# Design review: a minibinder against an MPN domain-containing protein

Target, an MPN domain-containing protein: MRIRRLAFEAIQAHGAEGYPNEICGIMLGPLGQGERAVTEVRRARNIIVERSRDRYEIDPLDQIRIQREADAAGLDIVGYYHSHPDHPARASVFDTERAWAGYVYVIVSVENGKPVDANAFVAEKDGGPFHPDALEIT

Starting binder: SERAKFLRSARNTLGLRRRGIDGGGPVVTEEFIQRVFDTLEAEALRLNPGFVEPYKRVLAEWKAQ

Co-folded model of the target and the binder:
């Protein structure tokens, strides 16, 4: 995947601001590209309020709103991101089972309040398995 | 098509609910779920009233899981 530097920095800032809680959001890119190119991101609420260090669920109302914003801006949803506070940027079984084919997933590791690593993944099928995707910051 | 795109978005939105209910506190209620259904129907109406019936079929399929 490719991601604009300002969009990637926005993901990192979100992870740092939400620490020690797991945060999530939505990645947007140009319509009809067919590539995993991310130009903008939108924060979403993680509706898991207890034990949110190792689980997340994007608020469905935020997904509806963000899809509407993307349509109005001539963008599309390219994928999703979330943070792992004090854990590696590796996909868990929970992350993998919730994944959809055709989207890219970015995980940012936030250690002691600081973003320290990030990895991208794509699902072979709905529910995985995940495969690493190269994360290129442009 | 706009119809196919909306129905895919609706399926994805509903799919978040099915898999993510299990660890939550009181945030996940029948009222919250009904708000999601109603918000999607309102979005269908806003885009094209002809999307409402296909959306209701998607919703019925999701409920039957």
């Amino acid at each position: 995947m490719r991601i604009r530097r300002l969009a990637f920095e926005a993901i990192q800032a979100h992870g740092a601001e939400g620490y020690p809680n797991e945060i999530c959001g939505i990645m947007l890119g140009p319509l009809g590209q067919g590539e995993r190119a991310v130009t903008e991101v939108r924060r979403a609420r993680n509706i898991i309020v207890e034990r949110s260090r190792d689980r997340y669920e994007i608020d469905p109302l935020d997904q509806i709103r963000i899809q509407r914003e993307a349509d109005a801006a001539g963008l599309d949803i390219v994928g999703y991101y979330h943070s792992h506070p004090d854990h590696p940027a590796r996909a868990s079984v929970f992350d993998t089972e919730r994944a959809w084919a055709g989207y890219v997933y970015v995980i940012v590791s936030v250690e002691n309040g600081k973003p320290v690593d990030a990895n991208a993944f794509v699902a072979e099928k709905d529910g995985g398995p995940f495969h690493p995707d190269a994360l290129e910051i442009t | 098509s706009e119809r196919a795109k909306f129905l895919r978005s609706a399926r994805n939105t509903l799919g978040l609910r099915r898999r993510g209910i299990d660890g939550g506190g009181p945030v996940v209620t029948e009222e919250f779920i009904q708000r999601v259904f109603d918000t999607l129907e309102a979005e269908a109406l806003r885009l094209n009233p002809g999307f409402v019936e296909p959306y209701k079929r998607v919703l019925a399929e999701w409920k039957a899981q």

Every structure here is modelled, and every verdict on binding is a prediction from that model, not a measurement.

## Round 1: Leu40Met

Leu40, in the binder's second helix, rests against target Ile64. Methionine here is predicted to be very damaging, and the starting design remains the incumbent. No reliable binding mode emerges, which suggests that Ile64 needs the compact, branched shape of leucine as well as its hydrophobicity.

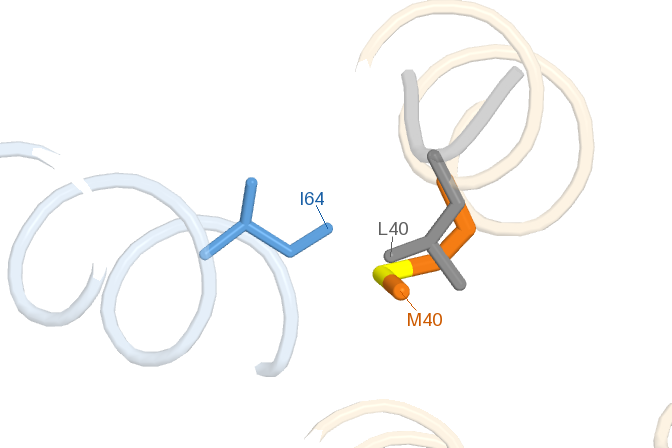
Leu40Met beside target Ile64, with the old side chain gray, the new one orange and target residues blue. Only one of the repeated predictions is pictured each time, with dashes for its possible hydrogen bonds; the text follows the consensus of the predictions, so the two can differ.

## Round 2: Arg46Gly

Binder Arg46, further along that helix, lies against target Arg68 despite their shared positive charge. With glycine, predicted affinity decreases sharply. The binder's placement becomes uncertain, so losing the contact and loosening the helix may cost more than relieving the repulsion gains.

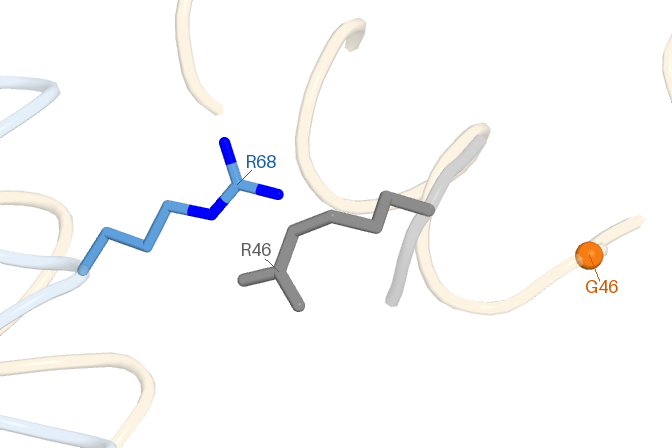
Arg46Gly, overlaid on the earlier pose, near target Arg68.

## Round 3: Leu40Asn

A small polar amide replaces the binder leucine that touches target Ile64. The variant is predicted to bind far worse. It has no dependable pose, plausibly because asparagine covers a hydrocarbon surface poorly and is a weak helix former.

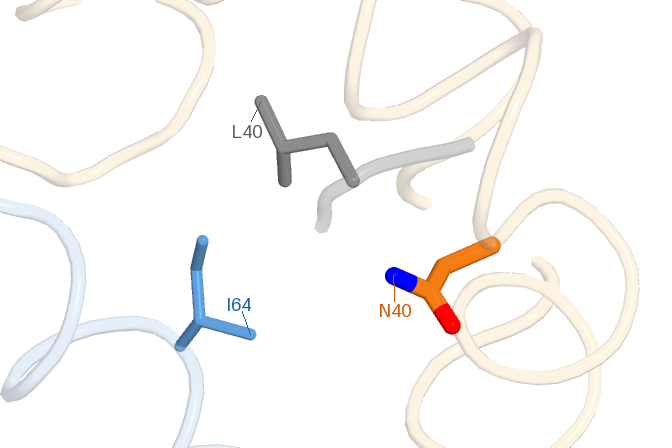
Leu40Asn, overlaid on the earlier pose, beside target Ile64.

## Round 4: Leu40Lys

The same contact with target Ile64 now goes to a long, charged lysine. This variant underperforms badly in silico and cannot be placed with confidence. Three different replacements agree, pointing to a need for both leucine's shape and its nonpolar character.

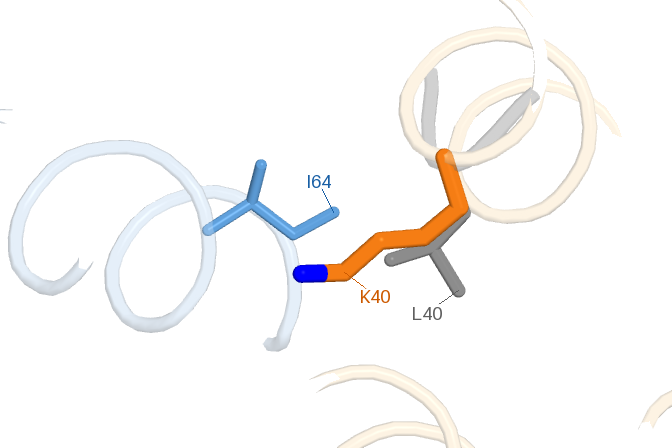
Leu40Lys and target Ile64, shown in the earlier pose.

## Round 5: Thr13Leu

Thr13, in the binder's first helix, sits against target Pro60 and Ile64. Leucine is predicted to be very harmful. The model offers no trustworthy interface, and although the neighbors are hydrophobic, the space may simply favor a small side chain.

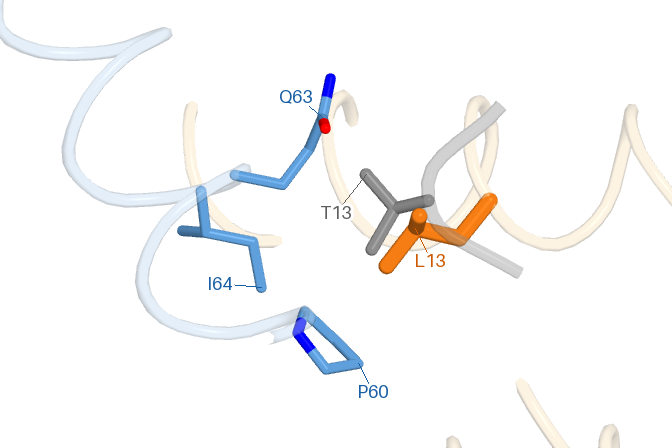
Thr13Leu among target Pro60, Gln63 and Ile64.

## Round 6: Lys5Tyr

Binder Lys5, early in the first helix, forms a salt bridge with target Asp71. Predicted affinity decreases steeply with tyrosine, and no clear pose remains. A neutral aromatic ring cannot reproduce the charge pair, which is the likely cost.

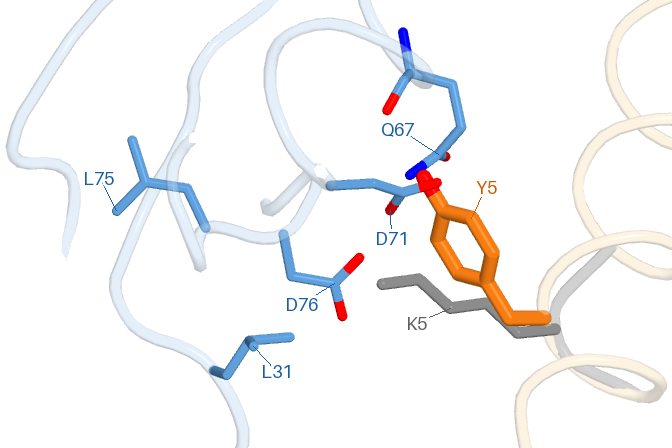
Lys5Tyr, overlaid on the earlier pose, near target Gln67, Asp71 and Asp76.

## Round 7: Gly23Arg

Gly23, at the far end of the binder's first helix, only grazes target Arg55. With arginine the design is predicted to bind far better, and it becomes the incumbent.

The new side chain sits near the like charge of target Arg55, which does not explain the gain. Elsewhere, binder Arg11 and Asn12 gain a contact and a hydrogen bond, respectively, with target Trp100, and binder Leu16 reaches target Arg98. Replacing glycine may steady the helix or change how it settles.

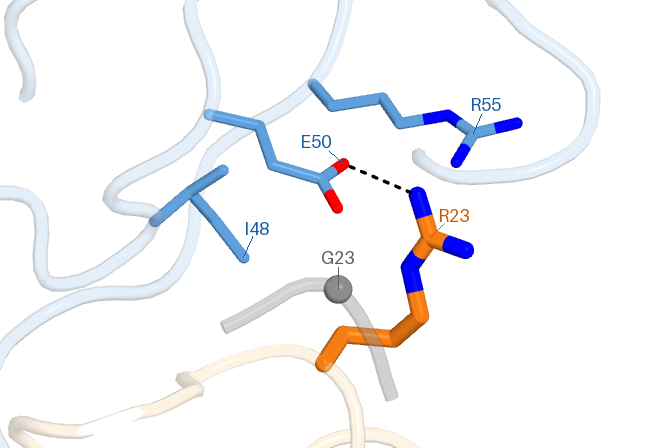
Gly23Arg with target Ile48, Glu50 and Arg55.

## Round 8: Lys5Arg + Ser9Leu + Asn12Pro

Binder Lys5 pairs with target Asp71, binder Ser9 touches target Gln67, and binder Asn12 hydrogen-bonds to target Trp100 and Tyr103. Together the edits are predicted to be severely damaging. The pose is unresolved. Proline is the natural suspect, since it disrupts helices and lacks asparagine's amide, but its effect is not isolated.

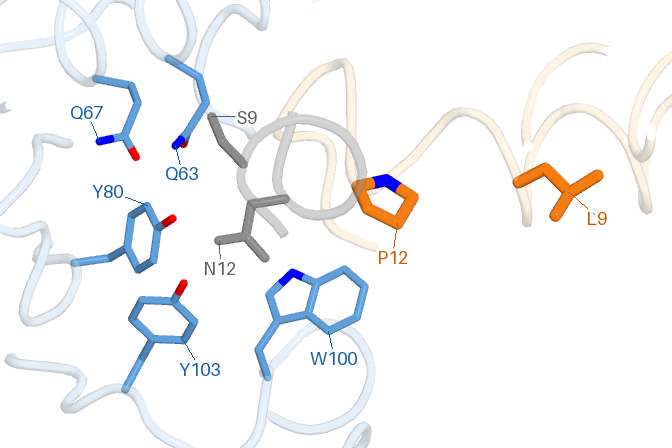
Asn12Pro and Ser9Leu, overlaid on the earlier pose, near target Gln67, Trp100 and Tyr103.

## Round 9: Gly25Val

Gly25 lies in the loop after the binder's first helix and makes no lasting target contact. The valine variant is predicted to bind much worse.

Valine brushes target Ile47 and Ile48, and the pose shifts. Binder Leu16 returns to target Ile58 and Gln63, while the contacts with target Trp100 and Arg98 gained in round 7 disappear. The loop may need a backbone geometry that glycine adopts more easily.

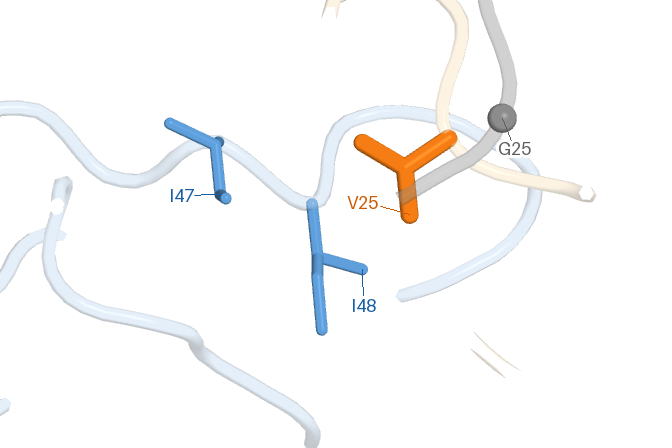
Gly25Val beside target Ile47 and Ile48.

## Round 10: Gly15Glu

Binder Gly15, midway along the first helix, makes glancing contact with target Trp100. Glutamate is predicted to be strongly harmful. With no credible pose to inspect, the cause is unclear, though the incumbent's seating may leave little room for it.

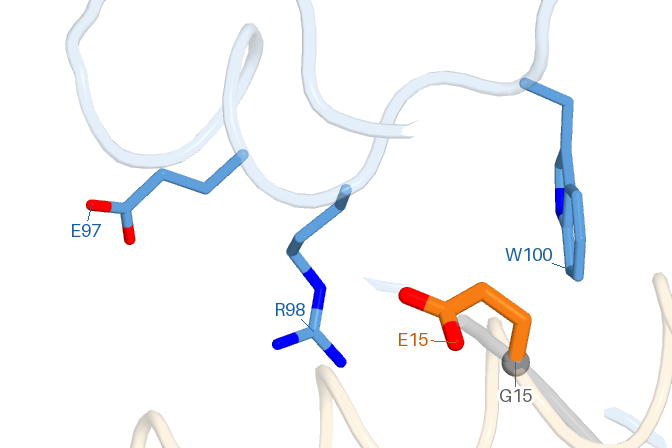
Gly15Glu, overlaid on the earlier pose, near target Glu97, Arg98 and Trp100.

## Round 11: Lys5Asn + Gly15Tyr + Val28Ile

These edits change the binder's Lys5, paired with target Asp71, its Gly15, skimming target Trp100, and its loop residue Val28, against target Ile47. Predicted affinity decreases greatly, and the binder finds no settled position. Loss of the salt bridge would fit round 6, but either other edit could contribute.

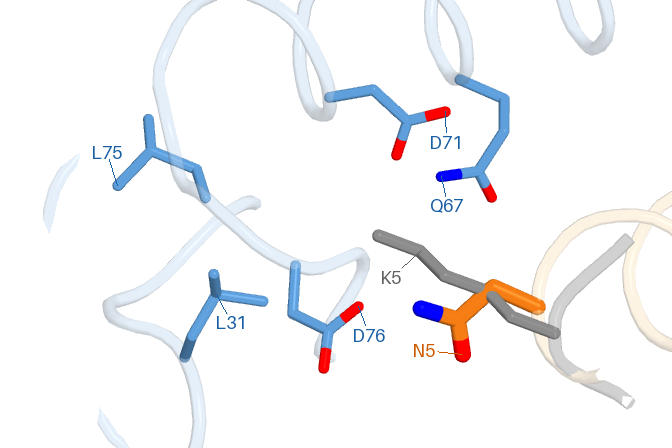
Lys5Asn, overlaid on the earlier pose, near target Gln67, Asp71 and Asp76.

## Round 12: Gly15Glu + Leu16His + Arg17Leu

In the incumbent, Gly15 skims target Trp100, Leu16 contacts target Arg98, Trp100 and Asp126, and Arg17 just reaches target Glu97 and Arg98. The combination outperforms it in silico, and all three edits carry forward.

Binder Glu15 now lies against target Trp100, and binder Leu17 against target Pro60. Binder His16 hydrogen-bonds to target Glu57 and Gln63 while nestling among target Ile58, Pro60 and Trp100. Binder Lys5 gains a salt bridge with target Asp76, and binder Arg19 a hydrogen bond to the backbone of target Arg98, though some contacts with target Trp100 and Tyr103 go. Given round 10, glutamate's effect appears to depend on its neighbors, perhaps because they reseat the helix.

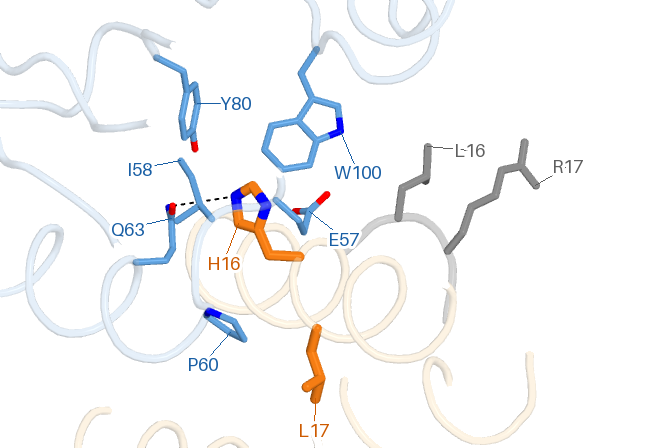
Leu16His and Arg17Leu near target Glu57, Pro60, Gln63 and Trp100, with the old binder overlaid on the new pose.

## Round 13: His16Leu

Binder His16, hydrogen-bonded to target Glu57 and Gln63, reverts to leucine. The edit is predicted to be advantageous and gives the new incumbent.

Leucine gives up those bonds but keeps the packing with target Ile58, Pro60, Gln63 and Trp100. Binder Val27 also meets target Ile47, while binder Arg8 loses its packing with target Tyr103. The largely nonpolar pocket probably suits leucine, whereas histidine's bonds may not repay the cost of shedding water.

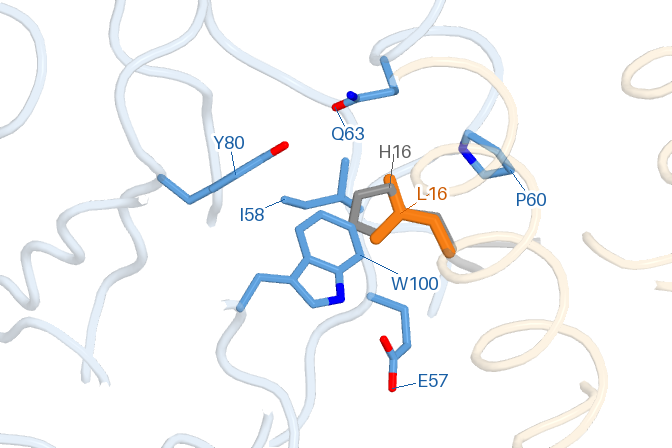
His16Leu among target Glu57, Ile58, Pro60, Gln63 and Trp100.

## Round 14: Thr13Met + Pro26Val + Glu43Tyr

Binder Thr13 touches target Pro60 and Ile64, binder Pro26 touches target Val49 from the loop, and binder Glu43 forms a salt bridge from the second helix to target Arg68. The variant underperforms by a wide margin in silico.

The methionine contacts target Gln63, Ile64 and Gln67, the valine makes no stable contact, and the tyrosine hydrogen-bonds to target Asp71. Binder Lys5 loses its bridge to that aspartate, and binder Ser9 and Arg46 lose their packing. The larger side chains may displace useful neighbors.

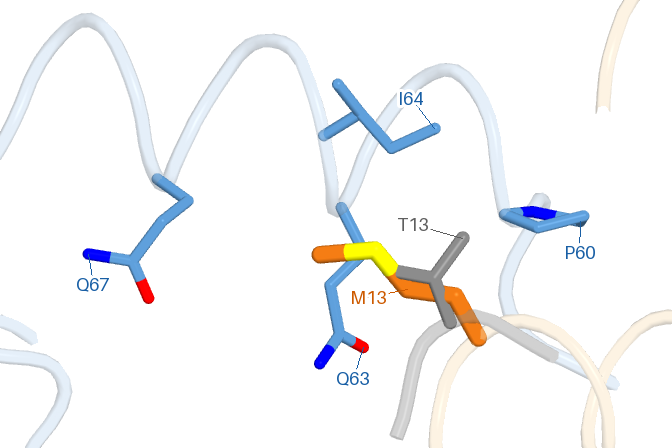
Thr13Met among target Pro60, Gln63, Ile64 and Gln67.

## Round 15: Leu16Tyr + Leu17Ile + Arg19Ile

Binder Leu16 occupies its pocket, with binder Leu17 against target Pro60. Binder Arg19 lies along target Glu57, Arg98 and Trp100, hydrogen-bonding to the Arg98 backbone. The set is predicted to be very harmful.

Binder Ile17 retains its contact, but Tyr16 trades target Gln63 for Glu57, and Ile19 loses both the hydrogen bond and target Trp100. An oversized ring or the shorter reach could be responsible.

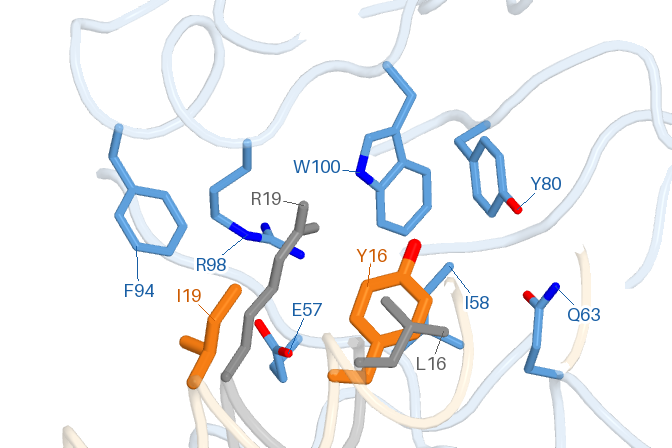
Leu16Tyr and Arg19Ile with target Glu57, Ile58, Gln63, Arg98 and Trp100.

## Round 16: Arg19Val + Val27Leu + Glu43Arg

Binder Arg19, bonded to the backbone of target Arg98, changes along with binder Val27 and Glu43, which meet target Ile47 and Arg68 respectively. The result is predicted to bind far worse.

The valine keeps only target Glu57, and the leucine merely brushes target Arg45 and Ile47. The new arginine bridges to target Asp71, but binder Ser9 and Arg46 lose their packing. As in round 14, a new bond to that aspartate apparently fails to offset the losses.

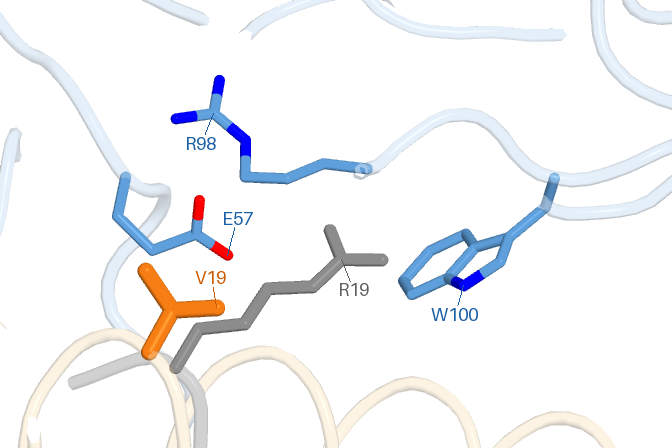
Arg19Val with target Glu57, Arg98 and Trp100.

## Round 17: Ser9Leu

Binder Ser9 rests against target Gln67. Leucine is predicted to be tolerated, with essentially no change, and the incumbent stays. Leucine additionally touches target Gln63, which gains a hydrogen bond with binder Thr13, while binder Glu43 loses its bridge to target Arg68. These changes may cancel, and they make Ser9Leu a less likely cause of the result in round 8.

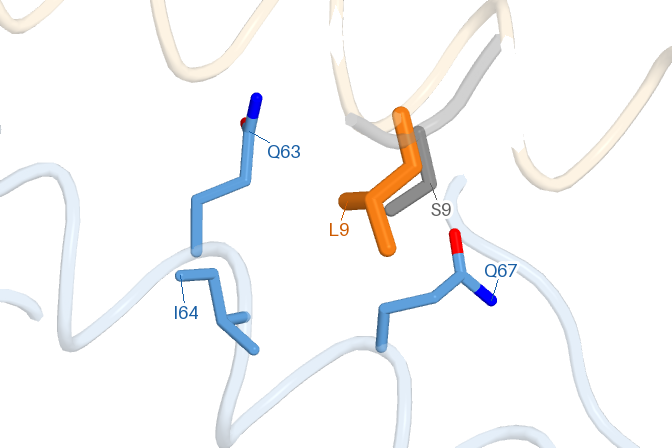
Ser9Leu beside target Gln63, Ile64 and Gln67.

## Round 18: Arg19Pro + Arg23Ile + Arg46Val

Three binder arginines change. Arg19 bonds to the backbone of target Arg98, Arg23 now bridges to target Glu57 and touches target Ile48 and Phe94, and Arg46 lies against target Arg68. Predicted affinity decreases drastically, leaving no convincing pose. A proline within the helix is a plausible cause, though the edits cannot be separated.

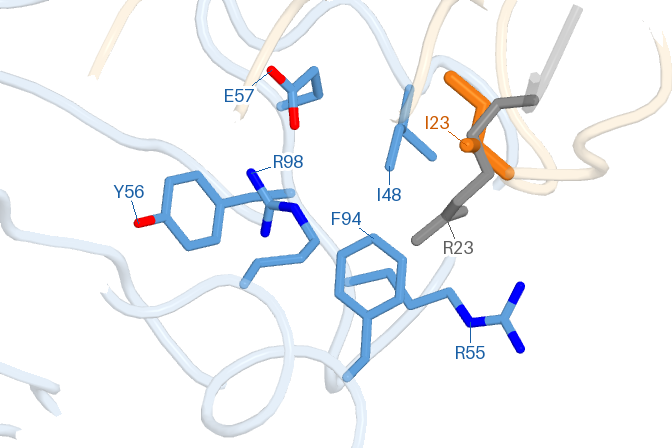
Arg23Ile with target Ile48, Glu57, Phe94 and Arg98.

## Round 19: Arg3Leu + Glu15Asp + Arg23Gly

Binder Arg3 has no persistent target contact, binder Glu15 touches target Trp100, and binder Arg23 pairs with target Glu57. The combination is predicted to be harmless but about level with the incumbent, which is kept.

Binder Leu3 stays out of the interface, and binder Gly23 only grazes target Arg55. New hydrogen bonds link binder Asp15 to target Trp100 and binder Arg8 to the backbone of target Ala101. These may compensate for the lost arginine, or it may matter less here than in round 7.

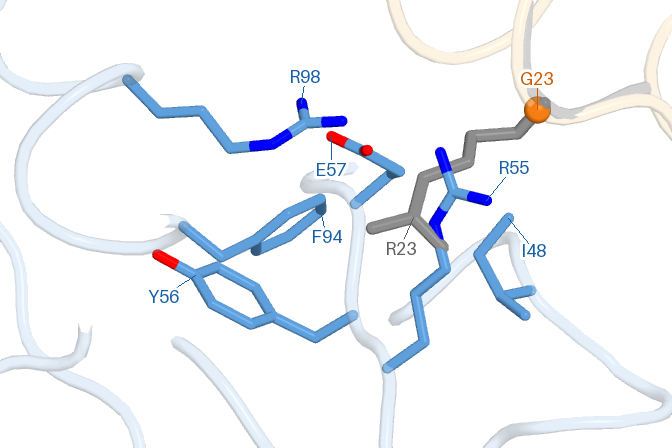
Arg23Gly with target Ile48, Arg55, Glu57 and Phe94.

## The best design: Gly15Glu + Arg17Leu + Gly23Arg

The incumbent from round 13 ranks best overall and is predicted to bind far better than the start, with a confidently modelled interface.

Final binder: SERAKFLRSARNTLELLRRGIDRGGPVVTEEFIQRVFDTLEAEALRLNPGFVEPYKRVLAEWKAQ

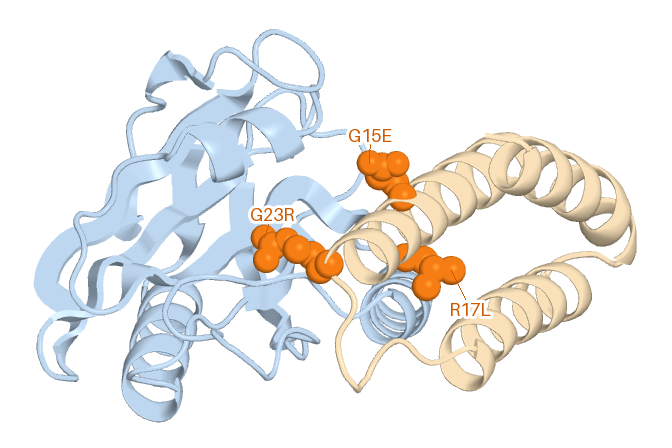
The final complex, with the target pale blue, the binder pale orange and side chains that differ from the start as orange spheres.

## What this target wants from a binder

The predictions favor closely fitted cover for the target's hydrophobic patch of Ile58, Pro60, Leu61 and Ile64, extending to Trp100. On the binder, that means leucine at 16 and 40 and a small threonine at 13, supported by Leu17, Phe32, Val36 and Thr39. At position 16, leucine's packing is preferred over histidine's hydrogen bonds.

Around that core, the models favor binder Lys5 paired with target Asp71, binder Asn12 against target Trp100 and Tyr103, binder Arg19 reaching the backbone of target Arg98, and binder Glu43 paired with target Arg68. The case for the last three rests on combined edits. Arginine at binder position 23 and an acidic residue at 15 depend on context, while position 9 accepts serine or leucine.

The predictions argue against replacing binder Leu40, enlarging Thr13, removing the charge of Lys5, trimming Arg46 to glycine or putting valine at the loop's Gly25. Prolines in the binder's first helix are also suspect. A new contact is best weighed against the contacts it displaces.